The target is small nuclear ribonucleoprotein Sm D2 from Protostomia: MAAVANKPKSEMTPEELAKREEEEFNTGPLSVLTQSVKNNTQVLINCRNNKKLLGRVKAFDRHCNMVLENVKEMWTEVPRTGKGKKKSKPVNKDRFISKMFLRGDSVILVLRNPLAGTPGAK

The starting antibody Fv, numbered sequentially along each chain, is: VH: EVKLVESGGDLVKPGGSLKLSCAASGFTVSSYYMSWVRQTPDKRLEWVATITSGDGSTYYPDSVKGRFTISRDNAKNTLYLQMSSLKSEDTAMYYCARSEEILPFAMDYWGQGTTVTVSS VL: DIELTQSPSSLTVTAGEKVTMSCKSSQSLYHILYREDLLTWYQQKPGQPPKLLIYWATWRYSGVPDRFTGSGSGRDFTLTISSVQAEDLAVYYCQNSLRVPLTFGAGTKLELK

Co-folded model of the target and the binder:
């Protein structure tokens, strides 16, 4: 890819603009959601409440509001035993949610598998 | 119930070829990352191939690249490992293993294995 | 390539004892987007395939007893069995799940006296 990321859009040629739009489409969160719906693929979603959701996107809108299915909700608790002492080790918790709605403003990051979309990897 | 059954292991001479199969049930092979992992006689585990969910991109370590090919037949729900130019160091128990797309290298189900022996 | 060094190579213990075993990686296994260390622990009993115990260094797989605990971060990881049962006799392997080539430790064999 040409190094056009630091150039204002008003200074880009039509070819440079098309290339940047292609890069944004391929790396943007909407394409990850589109592919999850289209291919029924899993995503990992980091939420603002420090929870992770592993699930499949059934539907979404332009604001990243989502309907998710077959979700594993994952979080870590540090049990408190009073007195403010640091005593308990963190405990990993998860639960299954068959279907849920997720507001887009709760979403920090949507991740698909790390090897997806690698060109020429066959 | 998730189940993986390997077959096709045999005794072969150096330079020979062999094709392993892994019949999967209880899930759709193309929806998961599928891998072959071998266990050599000294009990060491060695990864030998992965095929990704969806588009089926393939990955190999240098030790087998160019000699082994992982593939799948989605209609038969079966994973394959085509091995050629076999060497004595390829002697091992070969497992097929599954992992979720988002946990692609944490292998949650393994078959029972099939034994490949390469000797003259 | 990421090398994993497990120690000790074998342990002999009495049922009910607490055991710990180590896995050290030549490179950090932390994944900045997952925000997890991508280290996997397997248990392999005699005559059986490996079974998944722990993923992401600290997350217990479904159905794994809570006496198994994964800990550590970066390059240094520990598997702990709080009270060893007879059925825990196995070889324990750690695995780099961060990137290809996938690599395994040599294993720690757990035996009863």
């Amino acid at each position: 890819m040409a190094a056009v990321a630091n150039k204002p859009k008003s200074e880009m040629t039509p070819e440079e603009l098309a290339k940047r739009e292609e890069e944004e489409f391929n790396t943007g969160p909407l394409s990850v959601l589109t592919q999850s719906v289209k291919n029924n693929t899993q995503v990992l979603i980091n939420c603002r409440n420090n929870k992770k959701l592993l699930g499949r996107v059934k539907a979404f809108d332009r604001h990243c509001n989502m309907v998710l299915e077959n979700v594993k909700e994952m979080w870590t608790e540090v049990p408190r035993t009073g007195k403010g002492k640091k005593k308990s080790k963190p405990v990993n918790k998860d639960r299954f949610i068959s279907k849920m709605f997720l507001r887009g403003d709760s979403v920090i990051l949507v991740l698909r598998n790390p090897l997806a979309g690698t060109p020429g990897a066959k | 119930e998730v189940k993986l059954v390997e077959s096709g292991g045999d005794l072969v001479k150096p330079g020979g070829s062999l094709k392993l199969s892994c019949a999967a049930s209880g899930f759709t092979v193309s929806s998961y990352y599928m891998s072959w992992v071998r266990q050599t006689p000294d009990k060491r585990l060695e990864w030998v191939a992965t095929i990704t969910s969806g588009d089926g991109s393939t990955y190999y370590p240098d030790s087998v690249k160019g000699r082994f090919t992982i593939s799948r037949d989605n209609a038969k729900n079966t994973l394959y490992l085509q091995m050629s130019s076999l060497k004595s160091e390829d002697t091992a128990m070969y497992y097929c293993a599954r992992s979720e797309e988002i946990l692609p290298f944490a292998m949650d189900y393994w078959g029972q294995g099939t034994t490949v022996t390469v000797s003259s | 390539d990421i090398e994993l060094t497990q120690s000790p190579s074998s342990l002999t213990v009495t049922a009910g004892e607490k055991v710990t075993m180590s896995c050290k990686s030549s490179q950090s296994l932390y994944h900045i987007l997952y925000r997890e260390d991508l280290l996997t622990w397997y248990q392999q009993k005699p005559g059986q395939p490996p079974k998944l115990l722990i993923y992401w260094a600290t997350w217990r797989y479904s159905g794994v007893p809570d006496r198994f605990t994964g800990s550590g971060s970066g390059r240094d990881f520990t598997l702990t069995i709080s009270s060893v049962q007879a059925e825990d006799l196995a070889v324990y392997y750690c695995q780099n799940s961060l990137r290809v080539p996938l690599t395994f430790g040599a294993g720690t064999k757990l035996e009863l006296k």

All structures and binding effects here are computed, not measured, and may be mistaken.

The first mutant swaps heavy Thr58 to Trp, and computed binding stays about level with the starting template. The threonine grazes target Ala121 and Lys122, while the indole rests against Ala121, a contact that seems to add little.

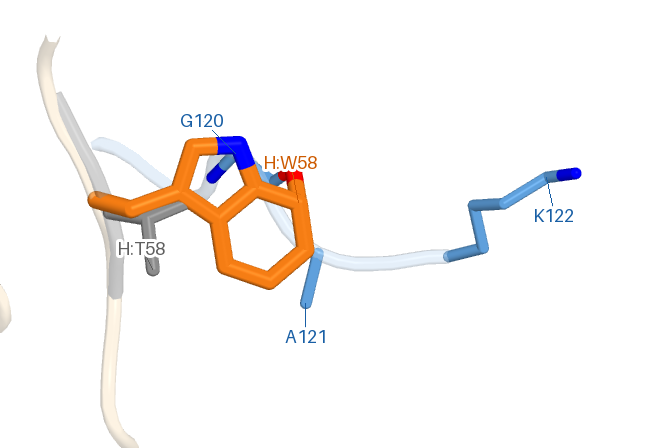
Heavy Thr58 to Trp near target Gly120, Ala121 and Lys122, with the old side chain gray, the new one orange and the target blue. Here and below, any dashes link polar atoms that lie close in one sampled model; some don't hold up in repeat predictions, and the text doesn't count them.

Heavy Thr58 to Ile, heavy Tyr59 to Ile, light Tyr34 to His and light Tyr55 to Ile together come out far behind in the prediction. In the template, heavy Tyr59 lies against target Leu115 and Ala121, light Tyr34 covers target Leu44, Leu111 and Pro114, and light Tyr55 hydrogen-bonds to target Lys72. Losing these tyrosines is a plausible cause, but the mutant cannot be reliably placed on the target.

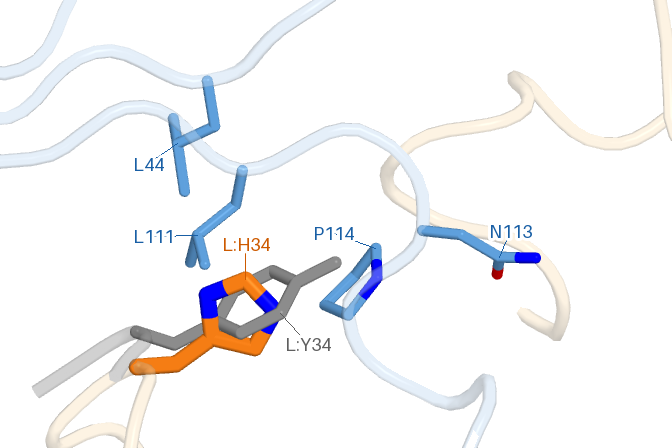
Light Tyr34 to His near target Leu44, Leu111 and Pro114.

For heavy Ser31 to Asn, the predicted effect is neutral. Neither small polar residue keeps a lasting hold on the target from this CDR-H1 position.

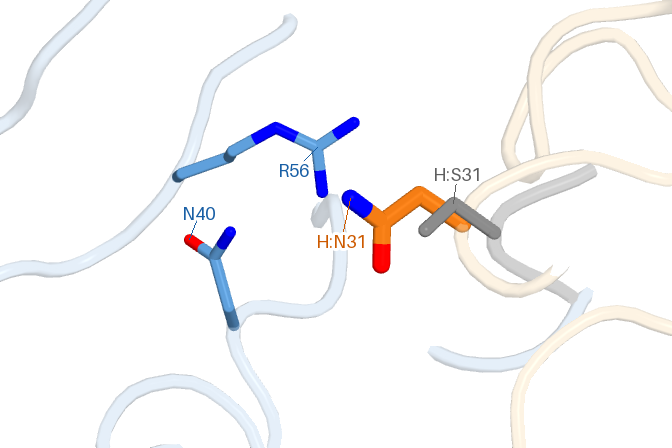
Heavy Ser31 to Asn near target Asn40 and Arg56.

Heavy Pro104 to Ala is computed to be unfavorable. The proline ring in CDR-H3 sits against target Pro114, a contact alanine does not keep, and light Trp56 also loses touch with target Leu54. Because proline restricts the backbone, it may shape the loop as well as supply nonpolar surface.

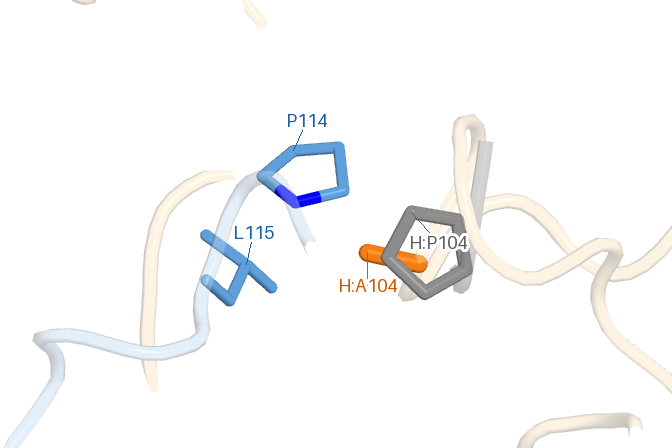
Heavy Pro104 to Ala beside target Pro114 and Leu115.

Light Arg35 to Asp leaves the modelled interaction much as it was. Either residue only brushes target Lys52, probably too loosely for the reversed charge to matter. Elsewhere, heavy Ile102 gains contact with target Leu111, while heavy Tyr33 loses its hydrogen bond to target Asn113.

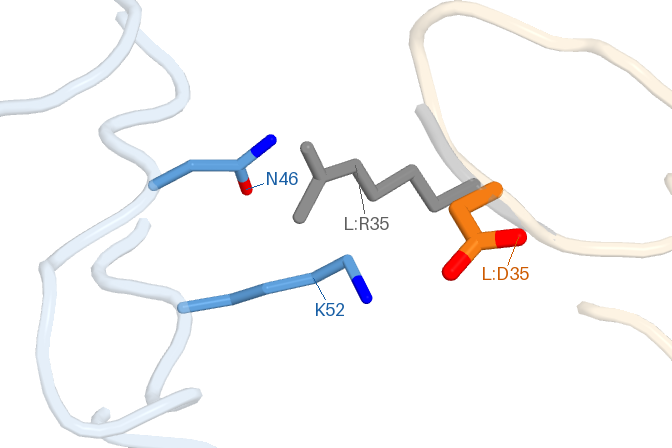
Light Arg35 to Asp near target Asn46 and Lys52.

With heavy Tyr33 to Trp, heavy Asp55 to Arg, heavy Tyr59 to Trp and light Trp56 to Asp, computed binding goes down sharply. Both tyrosines touch target Leu115 in the template, and light Trp56 spreads over target Leu44, Lys52, Leu54 and Met74. A small carboxylate should suit that largely nonpolar patch poorly, though no dependable complex emerges and any of the swaps could contribute.

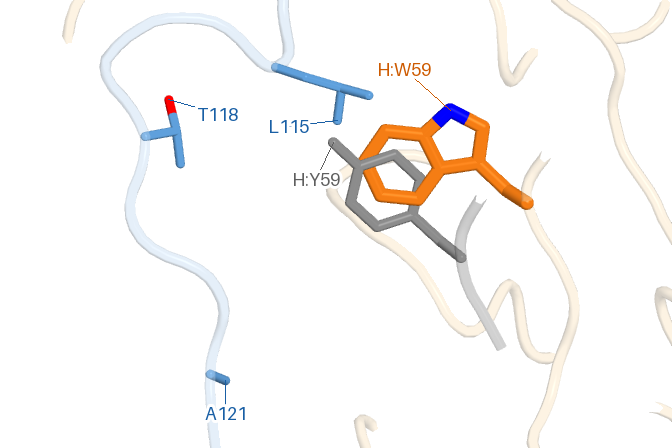
Heavy Tyr59 to Trp near target Leu115, Thr118 and Ala121.

Heavy Ser57 to Tyr, heavy Glu101 to Thr, heavy Ile102 to Met and light Tyr55 to Glu make the modelled interaction weaker. Heavy Thr101 lacks the glutamate's salt bridge to target Arg56, although heavy Glu100 forms one instead. Light Glu55 pairs with target Lys72 but gives up the ring's contact with target Met74. Heavy Met102 reaches additionally to target Leu111 and Asn113, and heavy Tyr57 meets target Lys122. The new contacts apparently fail to repay the losses.

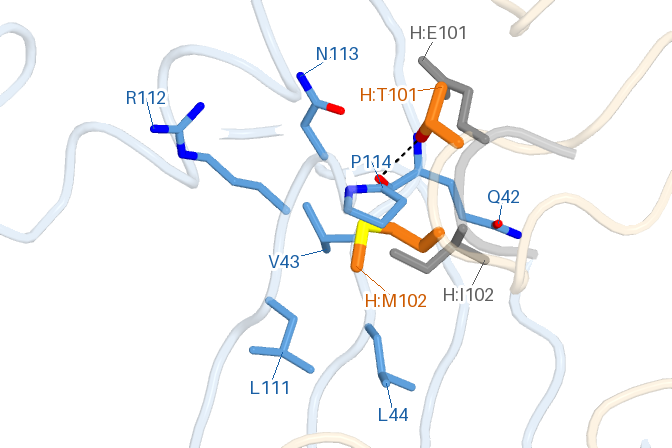
Heavy Ile102 to Met and Glu101 to Thr near target Gln42, Leu44 and Arg112.

Heavy Ser31 to Asn, heavy Asp55 to Gly, heavy Ile102 to Val and light Tyr61 to His together come out ahead in the prediction, and this mutant becomes the template. Heavy Asn31 now lies against target Arg56 and makes a backbone hydrogen bond to it. The shorter heavy Val102 lets go of target Leu44 and Arg112, keeps Gln42, Val43 and Leu54, and gains a backbone hydrogen bond to Gln42. Heavy Gly55 and light His61 make no persistent contact. Valine may let CDR-H3 settle closer, but no swap can be singled out, and the asparagine alone is neutral.

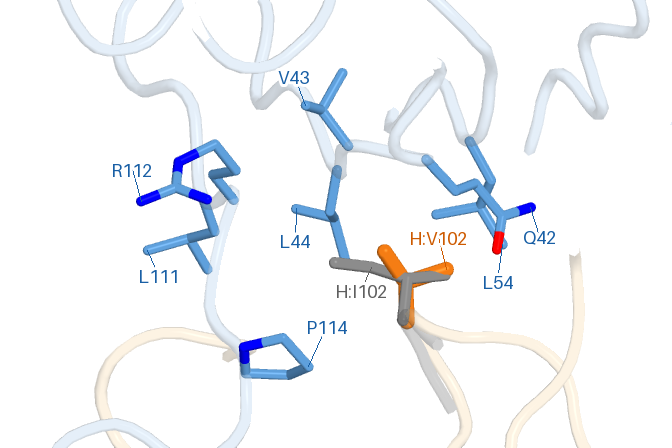
Heavy Ile102 to Val among target Gln42, Val43, Leu44 and Leu54.

For heavy Asn31 to Ile, heavy Tyr59 to Trp, heavy Pro104 to Phe and light Tyr34 to Asp, the predicted effect is strongly negative. The mutant's position on the target is uncertain, so only the old contacts offer clues. Aspartate would put charge against target Leu44 and Leu111, and phenylalanine might crowd target Pro114 and Leu115 where proline fits.

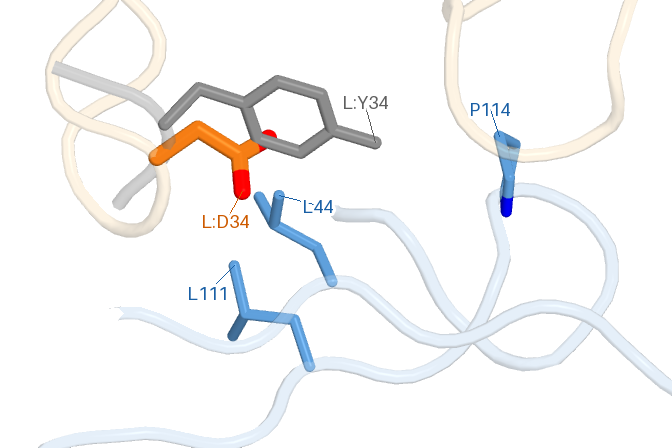
Light Tyr34 to Asp near target Leu44, Leu111 and Pro114.

With light Leu102 to Pro, computed binding goes up, and the swap joins the template. Neither residue has a stable contact with the target from this CDR-L3 position, so contacts do not explain the gain. A stiffer loop is one possibility.

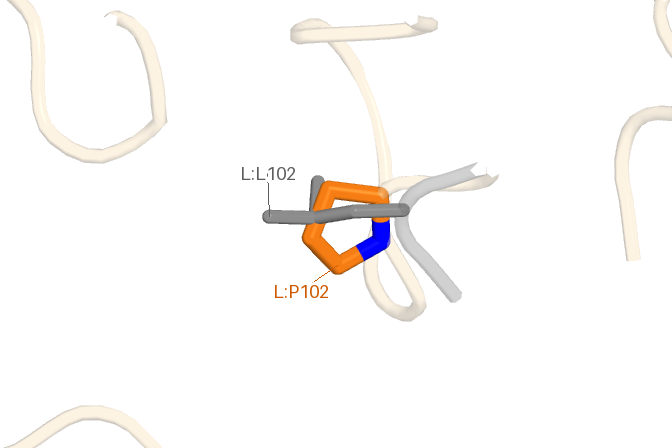
Light Leu102 to Pro, with no target residue near enough to draw.

Heavy Tyr33 to Ile, heavy Leu103 to Phe, light Leu33 to Asp and light Tyr34 to Phe are jointly computed to be unfavorable. Heavy Ile33 cannot make the tyrosine's hydrogen bond to target Asn113. Light Phe34 preserves the ring's nonpolar contacts but loses the bond to the backbone of target Arg112. Heavy Asn31 also loses a bond to target Asn40. These polar losses may outweigh the closer fit of heavy Phe103 against target Leu54.

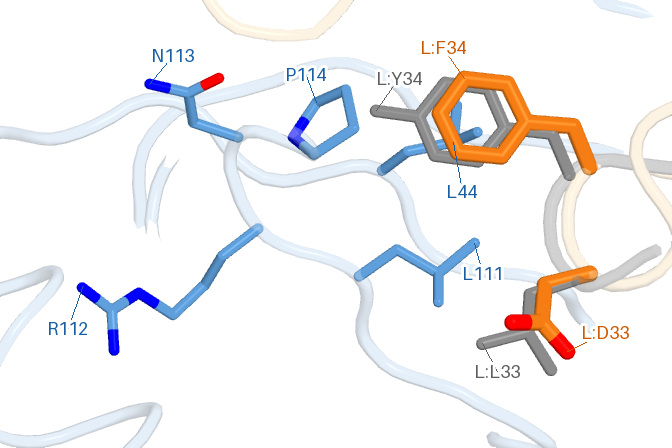
Light Tyr34 to Phe and Leu33 to Asp near target Leu44, Leu111 and Arg112.

Light Leu33 to Asp alone comes out about even in the prediction. Both residues touch target Leu111 and bond to target Asn46 through their backbone, which needs no particular side chain. The preceding mutant's decline therefore probably involves its other swaps.

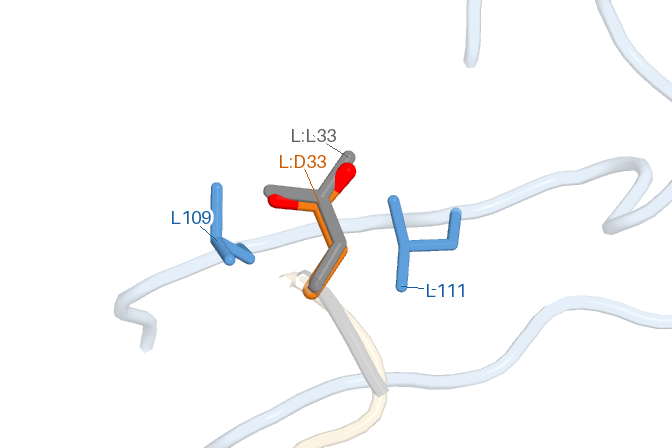
Light Leu33 to Asp beside target Leu109 and Leu111.

Computed binding scarcely moves with heavy Val29 to Phe. This CDR-H1 position does not engage the target before or after, so the larger side chain adds no contact.

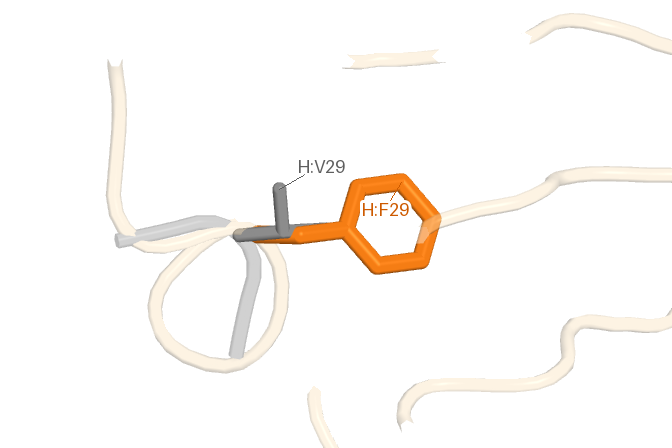
Heavy Val29 to Phe, with no target residue in drawing range.

With light Trp56 to Asn, the modelled interaction gets much weaker. The broad indole in CDR-L2 covers target Leu44, Lys52 and Met74, whereas asparagine only skims Met74. Heavy Val102 picks up contact with target Leu44, evidently too little to compensate. As a lone swap, this points directly to the value of a large nonpolar face over the target's strands, and it agrees with the earlier mutant carrying aspartate here.

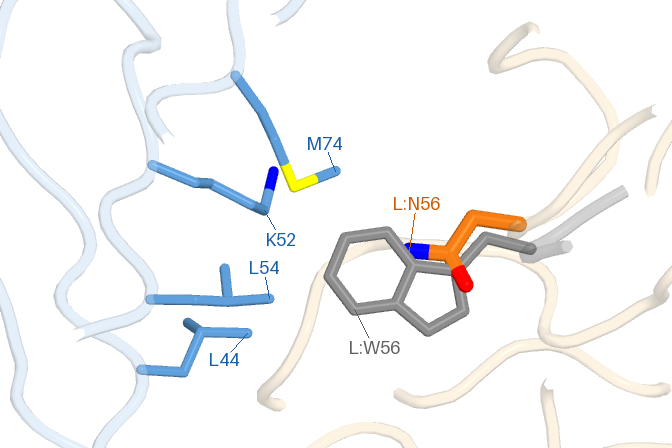
Light Trp56 to Asn near target Leu44, Lys52, Leu54 and Met74.

The mutant combining heavy Tyr59 to Val, heavy Glu101 to Asp, light Tyr34 to Phe and light Glu36 to Lys comes out far behind in the prediction. In the template, heavy Glu101 forms a salt bridge with target Arg56, as light Glu36 does with target Lys52. Shortening one acid may strain the first pair, and lysine would set like charges together at the second. With no trustworthy model of the complex, these effects and the cost of losing the tyrosines remain conjecture.

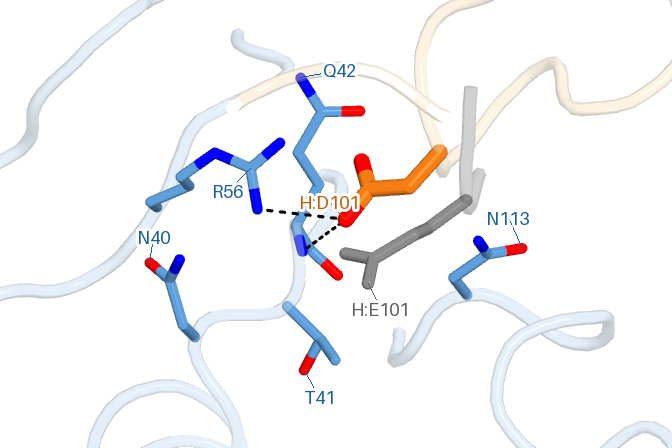
Heavy Glu101 to Asp near target Thr41, Gln42 and Arg56.

Light Asp37 to Asn is computed to be neutral, and the template is kept. This CDR-L1 residue makes no sustained target contact, whether charged or uncharged.

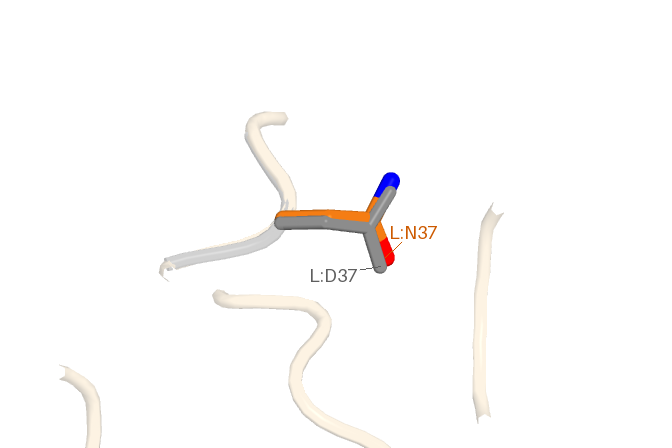
Light Asp37 to Asn, with no target residue close enough to show.

The best design carries heavy Ser31 to Asn, heavy Asp55 to Gly, heavy Ile102 to Val, light Tyr61 to His and light Leu102 to Pro. It comes out far ahead of the start in the prediction, with a confidently modelled interface.

Its sequence is: VH: EVKLVESGGDLVKPGGSLKLSCAASGFTVSNYYMSWVRQTPDKRLEWVATITSGGGSTYYPDSVKGRFTISRDNAKNTLYLQMSSLKSEDTAMYYCARSEEVLPFAMDYWGQGTTVTVSS VL: DIELTQSPSSLTVTAGEKVTMSCKSSQSLYHILYREDLLTWYQQKPGQPPKLLIYWATWRHSGVPDRFTGSGSGRDFTLTISSVQAEDLAVYYCQNSLRVPPTFGAGTKLELK

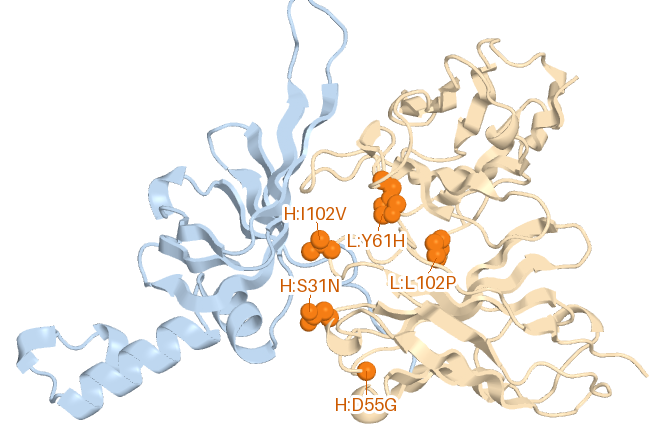
The final complex, with the target pale blue, the binder pale orange and the changed side chains as orange spheres.

The predictions favor aromatic cover for the target's nonpolar strand surface, most clearly light Trp56 over target Leu44 and Met74, along with a compact heavy Pro104 against target Pro114. Combined swaps suggest, less firmly, keeping tyrosines at light 34 and 55 and heavy 33 and 59, and glutamates at heavy 101 and light 36 opposite target Arg56 and Lys52. Heavy Val102 and Asn31 are favored as part of their group, and light Pro102 helps without any steady contact. The swaps to avoid are those that put small polar residues on the nonpolar patch, remove bonded hydroxyls or disturb the salt bridges, while extra bulk at the rim brings no predicted gain.